# Fitting a minibinder to a cupin surface

The surface this binder covers is mostly loops, mixing proline and leucine side chains with several lysines. It belongs to a Cupin type-2 domain-containing protein from Gammaproteobacteria, and the 94-residue minibinder meets it mainly through two helices.

Target sequence: MIRFLTFTFLAVSISANAATSTDLVKSTTTWDGHKLPPYSLVQPEVTIKEIIIEPGEKLPWHQHPVINAGVLISGELTVHTEEKSLNMKAGDSLVELVNTSHYGENTGKVPAKIIVFYLSEKNQKVTVLDK

Starting binder: SEEELKEEYGIEVEDIEFEKNGNVITVTITLRSKDPNKKLGESLSFVYIAEYLADEALEEQGLENYYTESPKTIKNPDGTLTYIFVLRKKEEEQ

Structure prediction before any mutation:
């Protein structure tokens, strides 16, 4: 008579998430379809801004003389040019306009928070209000 | 224009002070609401407008090759906002 001892190994699977990567944007053009301008820098300067736009707030017309890109973290934001509008929801990203007049508007009911990256020459203004 | 911006945003310029000390310029701009019963809240639009005014002040003085850091913002008890721009002369390329 043979006794059979069955050891059931309960494998506790602990899933470890691996690192992941997703391109939020990858482009040689601005959101309105223009090619990004080539330029060279002697002393590069990086600026990352957190920008909060309150409900109903509309920024003045302005330009960026440098390549800049952003991600809307929360809220809603509409970007206007003379010809086009881009509606952004939380999680959306953009490659913003260079040397082109535009303004942002929060048409939503909560603050809009956007993180914007700029790559400029040292001490260069990254935002210039239209005259 | 400056006048159109002030009208659209319902603000007036209460004061602009300009002080030059060597290679450092301080421009102090105080904004108030056109409505004497309203207090101004902070706004990126007011930062942009104040910066535009500071740049105009430099241009009127014939000053060039300056850069600025983000302004210091003061909310005054009387409901005005004061923006302090510290501008430094850019170094010549070597």
């Amino acid at each position: 008579m043979i006794r059979f001892l069955t050891f059931t190994f309960l494998a506790v699977s602990i899933s470890a998430n691996a690192a992941t990567s997703t391109d939020l944007v990858k482009s040689t053009t601005t959101w309105d379809g223009h090619k990004l301008p080539p330029y060279s820098l002697v002393q590069p300067e990086v600026t990352i801004k957190e920008i909060i736009i309150e409900p109903g707030e509309k920024l003045p017309w302005h330009q960026h003389p440098v390549i800049n890109a952003g991600v809307l973290i929360s809220g809603e934001l509409t970007v206007h040019t003379e010809e086009k509008s881009l509606n952004m929801k939380a999680g959306d990203s953009l490659v913003e306009l260079v040397n082109t007049s535009h303004y942002g508007e929060n048409t939503g009911k909560v603050p809009a928070k956007i993180i914007v990256f700029y790559l400029s020459e040292k001490n260069q203004k990254v935002t210039v209000l239209d005259k | 224009s400056e006048e159109e911006l002030k009208e659209e945003y319902g603000i007036e310029v209460e004061d602009i002070e300009f002080e030059k000390n060597g290679n450092v310029i301080t421009v102090t701009i105080t904004l108030r609401s056109k409505d004497p019963n309203k207090k101004l809240g902070e706004s990126l639009s007011f930062v942009y407008i104040a910066e535009y005014l500071a740049d105009e002040a430099l241009e009127e003085q014939g000053l060039e090759n300056y850069y600025t850091e983000s302004p210091k913002t003061i909310k005054n008890p009387d409901g005005t906002l004061t923006y302090i721009f510290v501008l430094r002369k850019k170094e010549e390329e070597q």

Each step mutates the best design so far and is compared with it. The structures and the changes in binding are all predictions, with nothing measured.

## S1H/Y9Q

True or false: S1H/Y9Q makes this a weaker binder? True, predicted binding weakens, so the starting design stays.

In the binder's first helix, Tyr9 rests on target Pro60 and hydrogen-bonds to the backbone of target Lys58. Gln9 only grazes that lysine, and binder Glu8 loses its salt bridge to it. These losses may outweigh His1's new hold on target Lys131.

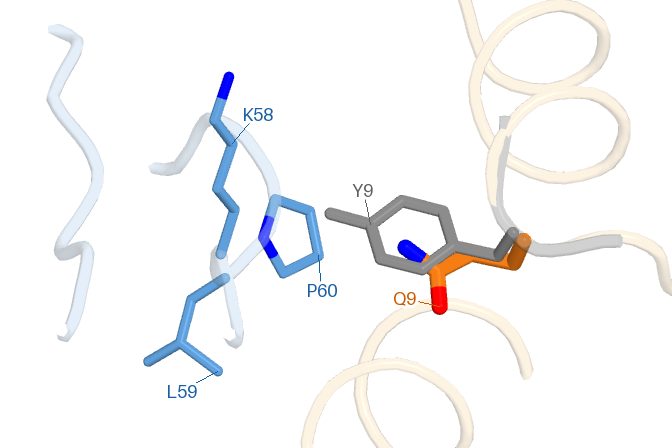
Y9Q beside target Lys58, Leu59 and Pro60, with the old side chain gray, the new one orange and target residues blue. These views use one predicted model apiece and draw its polar contacts as dashes; the text counts only contacts that most of the models share.

## L5Y/A54M

Does L5Y/A54M weaken or strengthen the binder's grip? It strengthens the predicted grip, and both mutations are kept.

Leu5, in the binder's first helix, hardly reaches target Pro60 and Leu129. Tyr5 lies against both and hydrogen-bonds to the backbone of target Asp130, a good match for a ring tipped with a hydroxyl. Met54 in the second helix only brushes target Lys125, though its share cannot be separated.

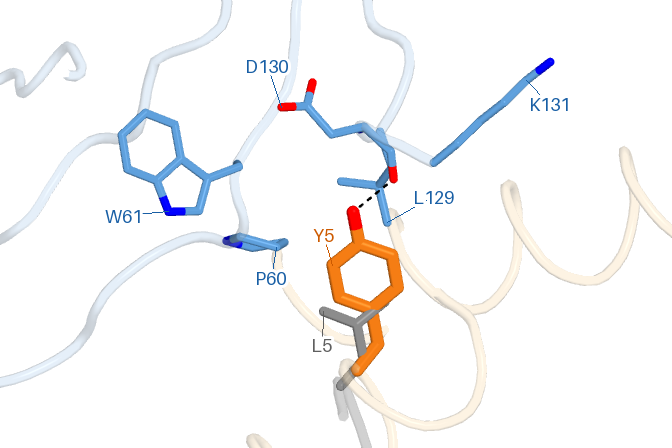
L5Y among target Pro60, Leu129 and Asp130.

## Y5F/D55K

How is binding affected by Y5F/D55K? Very negatively, in the prediction, and the pair is dropped.

No reliable bound arrangement emerges, so only the old contacts offer clues. Phenylalanine lacks the hydroxyl of binder Tyr5, and lysine replaces binder Asp55, the second-helix salt-bridge partner of target Lys125. A lost hydrogen bond and charge repulsion could both contribute.

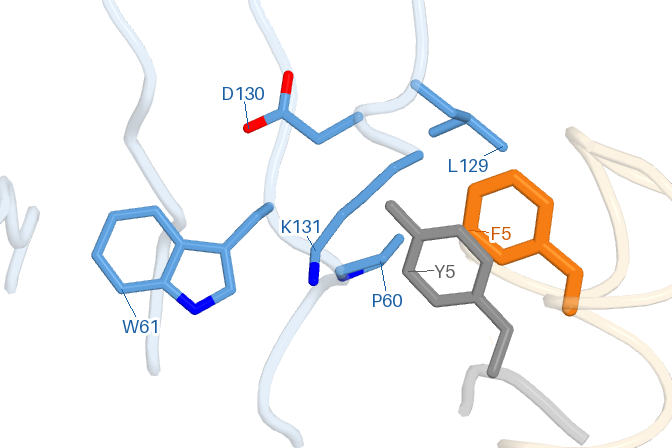
Y5F with target Pro60, Leu129 and Asp130.

## I49L/Y67F

True or false: I49L/Y67F weakens binding? True, modelled binding falls, and neither mutation is kept.

Binder residue 49, in the second helix, still skims target Leu129. Phe67, on a binder strand, leans on target Asn123 as tyrosine does, and binder Tyr48 gains contact with target His62. These contacts do not explain the loss.

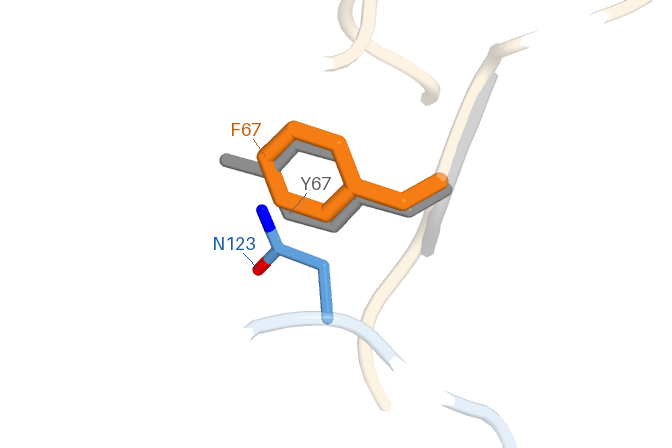
Y67F next to target Asn123.

## I49F/Y67H

Would you say I49F/Y67H loosens or tightens the grip? It loosens the computed grip greatly and is discarded.

Binder His67 stays against target Asn123 and adds a hydrogen bond, while Phe49 scarcely meets target Leu129. The cause is unclear, but an extra hydrogen bond evidently guarantees nothing.

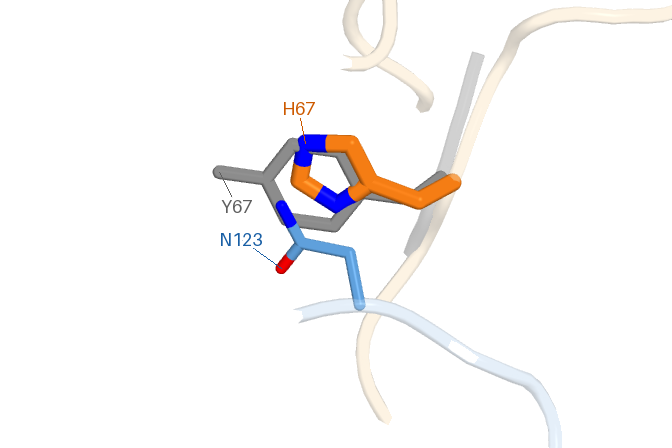
Y67H next to target Asn123.

## Y48D/D55S

What does Y48D/D55S do to binding? It sharply reduces predicted binding, so the pair is left behind.

Tyr48, in the binder's second helix, spans target Pro60, Thr127 and Leu129. The mutant cannot be placed with confidence, but a small, charged aspartate probably covers this largely nonpolar patch poorly. Serine also cannot preserve Asp55's salt bridge to target Lys125.

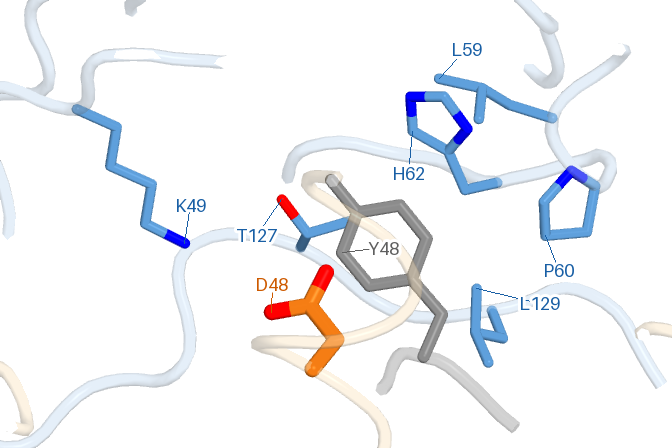
Y48D with target Pro60, Thr127 and Leu129.

## Y9W/L44I

True or false: Y9W/L44I makes a weaker binder? False, it is predicted to be stronger, and both mutations carry forward.

Binder Trp9 keeps the backbone hydrogen bond to target Lys58 and the contact with Pro60, and also covers Leu59. Ile44, in the second helix, meets target Ile51 and Leu59 as leucine does. The broader ring plausibly helps, although neither mutation is tested alone.

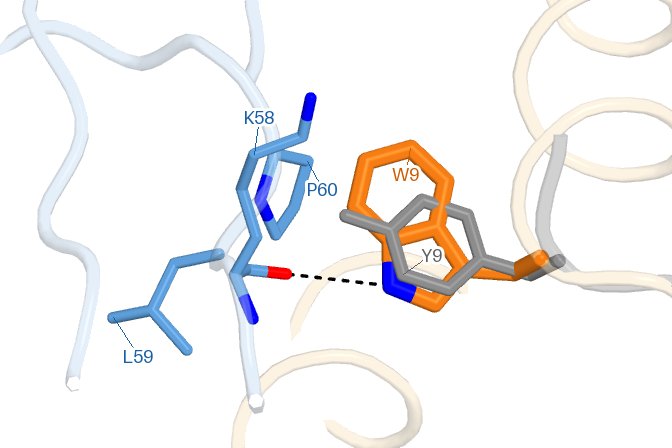
Y9W beside target Lys58, Leu59 and Pro60.

## F18L/E64D

Does F18L/E64D weaken or strengthen the grip? Neither, the predicted grip is essentially unchanged, and the best design so far stands.

Binder positions 18, in a strand, and 64, in a loop, make no lasting target contact before or after, which fits the result.

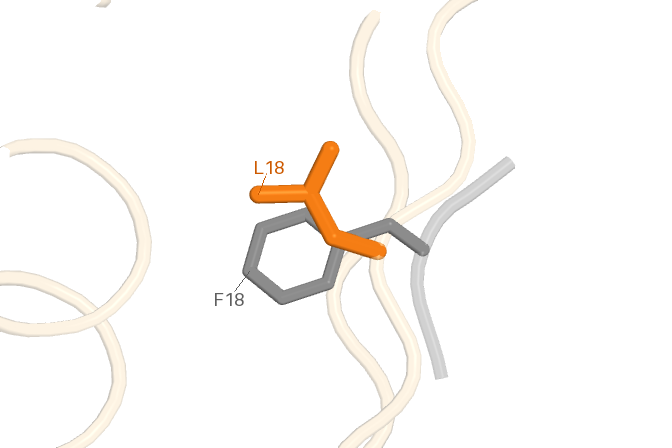
F18L, with no target residue near enough to draw.

## S1W/Y5E

How does binding respond to S1W/Y5E? It drops steeply in the model, and both mutations are rejected.

Binder Glu5 gives up tyrosine's contacts with target Pro60, Leu129 and Asp130. Trp1 settles on target Leu129, where Ser1 only grazes Lys131, but a ring at the chain's tip apparently cannot replace one held by the helix.

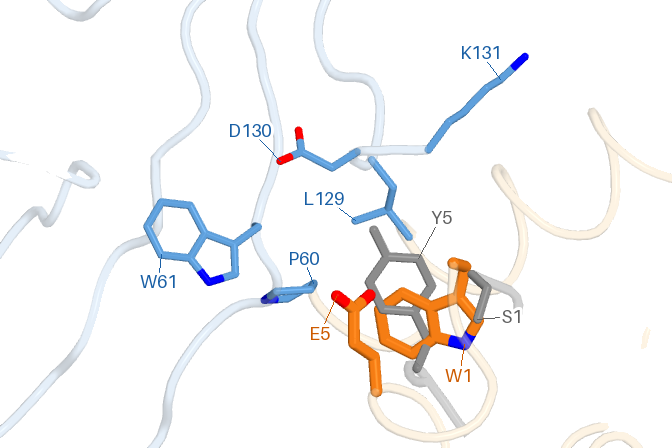
S1W/Y5E with target Pro60, Leu129, Asp130 and Lys131.

## S45F/K90R

True or false: S45F/K90R weakens binding? True, predicted binding is far weaker, and the pair is dropped.

Ser45, in the binder's second helix, sits close to target Pro60, while binder Lys90 is in a loop with no steady target contact. Phenylalanine may be too bulky here, though the mutant yields no dependable complex to inspect.

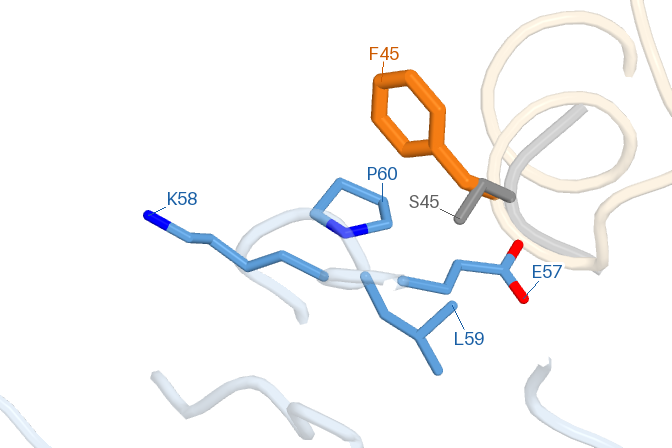
S45F with target Glu57 through Pro60.

## I44V/D55E

Is the grip weaker or stronger with I44V/D55E? Weaker, by prediction, so Ile44 and Asp55 stay.

Binder Val44 still meets target Ile51 and Leu59, and Glu55 keeps the salt bridge while lying against target Lys125. No partner is lost, so the cause is uncertain; side-chain length may matter at either site.

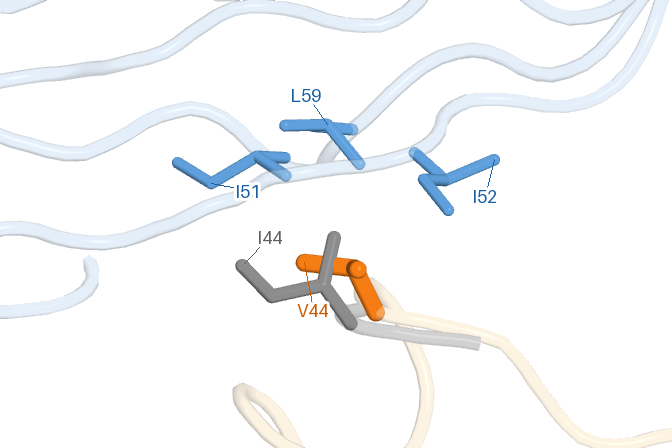
I44V near target Ile51, Ile52 and Leu59.

## I44F/M54P

How is binding affected by I44F/M54P? It suffers badly in the prediction, and neither mutation survives.

The mutant's placement is unreliable. Phenylalanine may crowd binder Ile44's spot against target Ile51 and Leu59. Met54 only brushes target Lys125, but proline lacks a backbone amide hydrogen and could disrupt the binder's second helix.

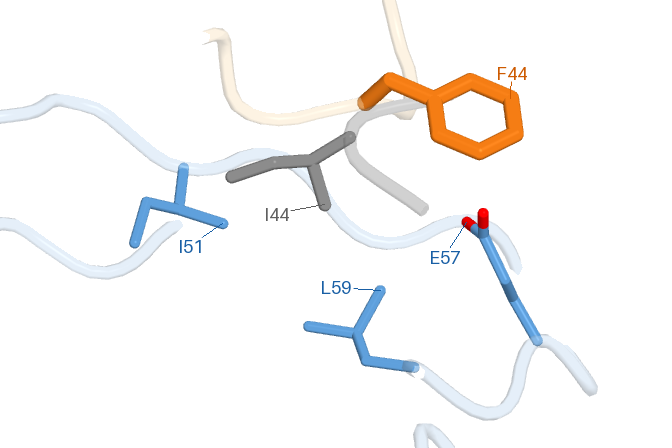
I44F with target Ile51, Glu57 and Leu59.

## K6L/P71S

True or false: K6L/P71S makes a weaker binder? False, computed binding strengthens, and both mutations are kept.

Neither binder position 6, in the first helix, nor 71, in a strand, steadily touches the target before or after. Contacts leave the gain unexplained; removing a proline from a strand might steady the fold.

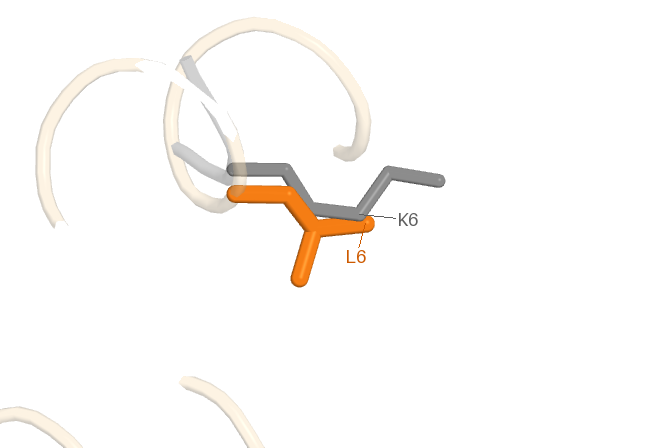
K6L, with no target residue near enough to draw.

## E8I/W9Q

Does E8I/W9Q loosen or tighten the grip? It loosens the modelled grip and is set aside.

Binder Ile8 loses glutamate's salt bridge to target Lys58. Gln9 merely skims that lysine, giving up tryptophan's cover of target Leu59 and Pro60. This echoes S1H/Y9Q, but both steps lose ring and salt bridge together, so either could matter.

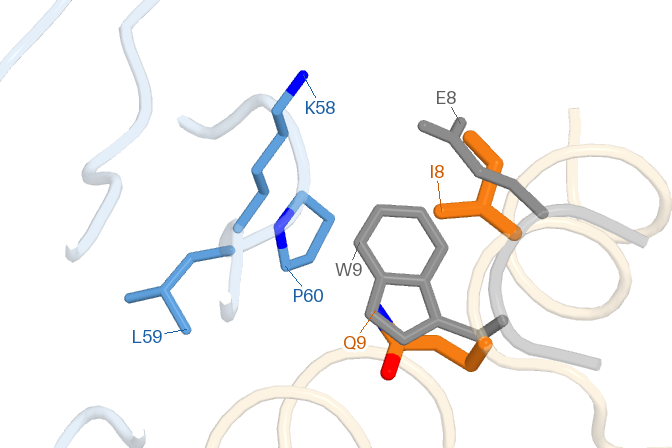
E8I/W9Q beside target Lys58, Leu59 and Pro60.

## S45G/D55A

What happens to binding with S45G/D55A? It is predicted to decline, and the pair is discarded.

Binder Ala55 cannot form the salt bridge with target Lys125. Gly45 retains only part of serine's light contact with the target loop and may loosen the helix. New contacts from binder Tyr48 and Ile49, to target His62 and Pro60 respectively, apparently do not compensate.

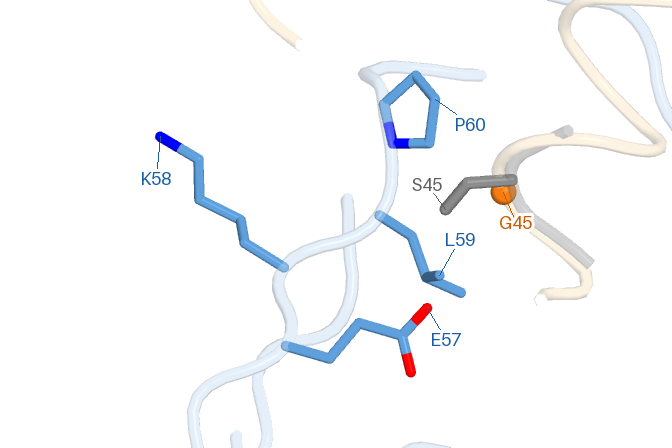
S45G with target Glu57 through Pro60.

## Y52H/E56P

True or false: Y52H/E56P weakens binding? True, expected binding is weaker, and neither mutation is kept.

Binder His52 rests on target Leu129 as tyrosine does. Pro56, however, loses glutamate's salt bridge to target Lys131 and may distort the second helix.

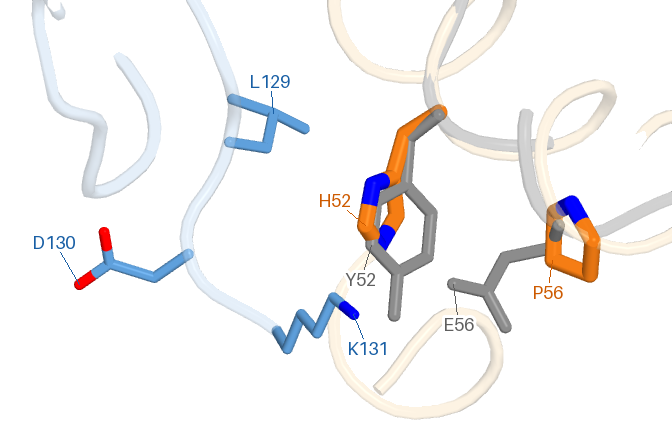
Y52H/E56P near target Leu129, Asp130 and Lys131.

## What this target wants from a binder

The best design overall carries L5Y/K6L/Y9W/L44I/A54M/P71S and is predicted to bind far better than the start.

Final binder: SEEEYLEEWGIEVEDIEFEKNGNVITVTITLRSKDPNKKLGESISFVYIAEYLMDEALEEQGLENYYTESSKTIKNPDGTLTYIFVLRKKEEEQ

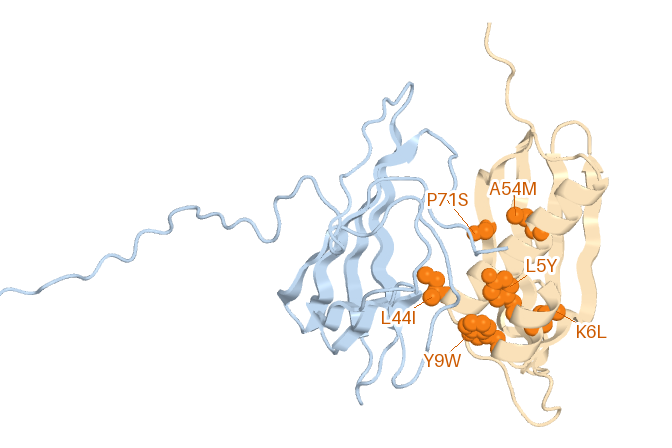
The final complex, with the target pale blue, the binder pale orange and side chains changed from the start as orange spheres.

The predictions favor aromatic cover of the target's Leu59, Pro60 and Leu129, shared among binder Tyr5, Trp9, Tyr48 and Tyr52, with Tyr5 also hydrogen-bonding to the target backbone. They favor a medium aliphatic side chain such as isoleucine at binder position 44, a small serine at 45, and tyrosine at 67 against target Asn123.

Around that core, the favored design pairs acids with the target's lysines: Glu8 with Lys58, Asp55 with Lys125, and Glu56 and Glu59 with Lys131. Binder Ser43 hydrogen-bonds to target Glu57.

The predictions disfavor trading the core rings for acids or glutamine, giving up salt bridges, adding bulk at binder positions 44 or 45, and putting proline in the second helix. Because every step changes two residues, each single-position preference remains an inference.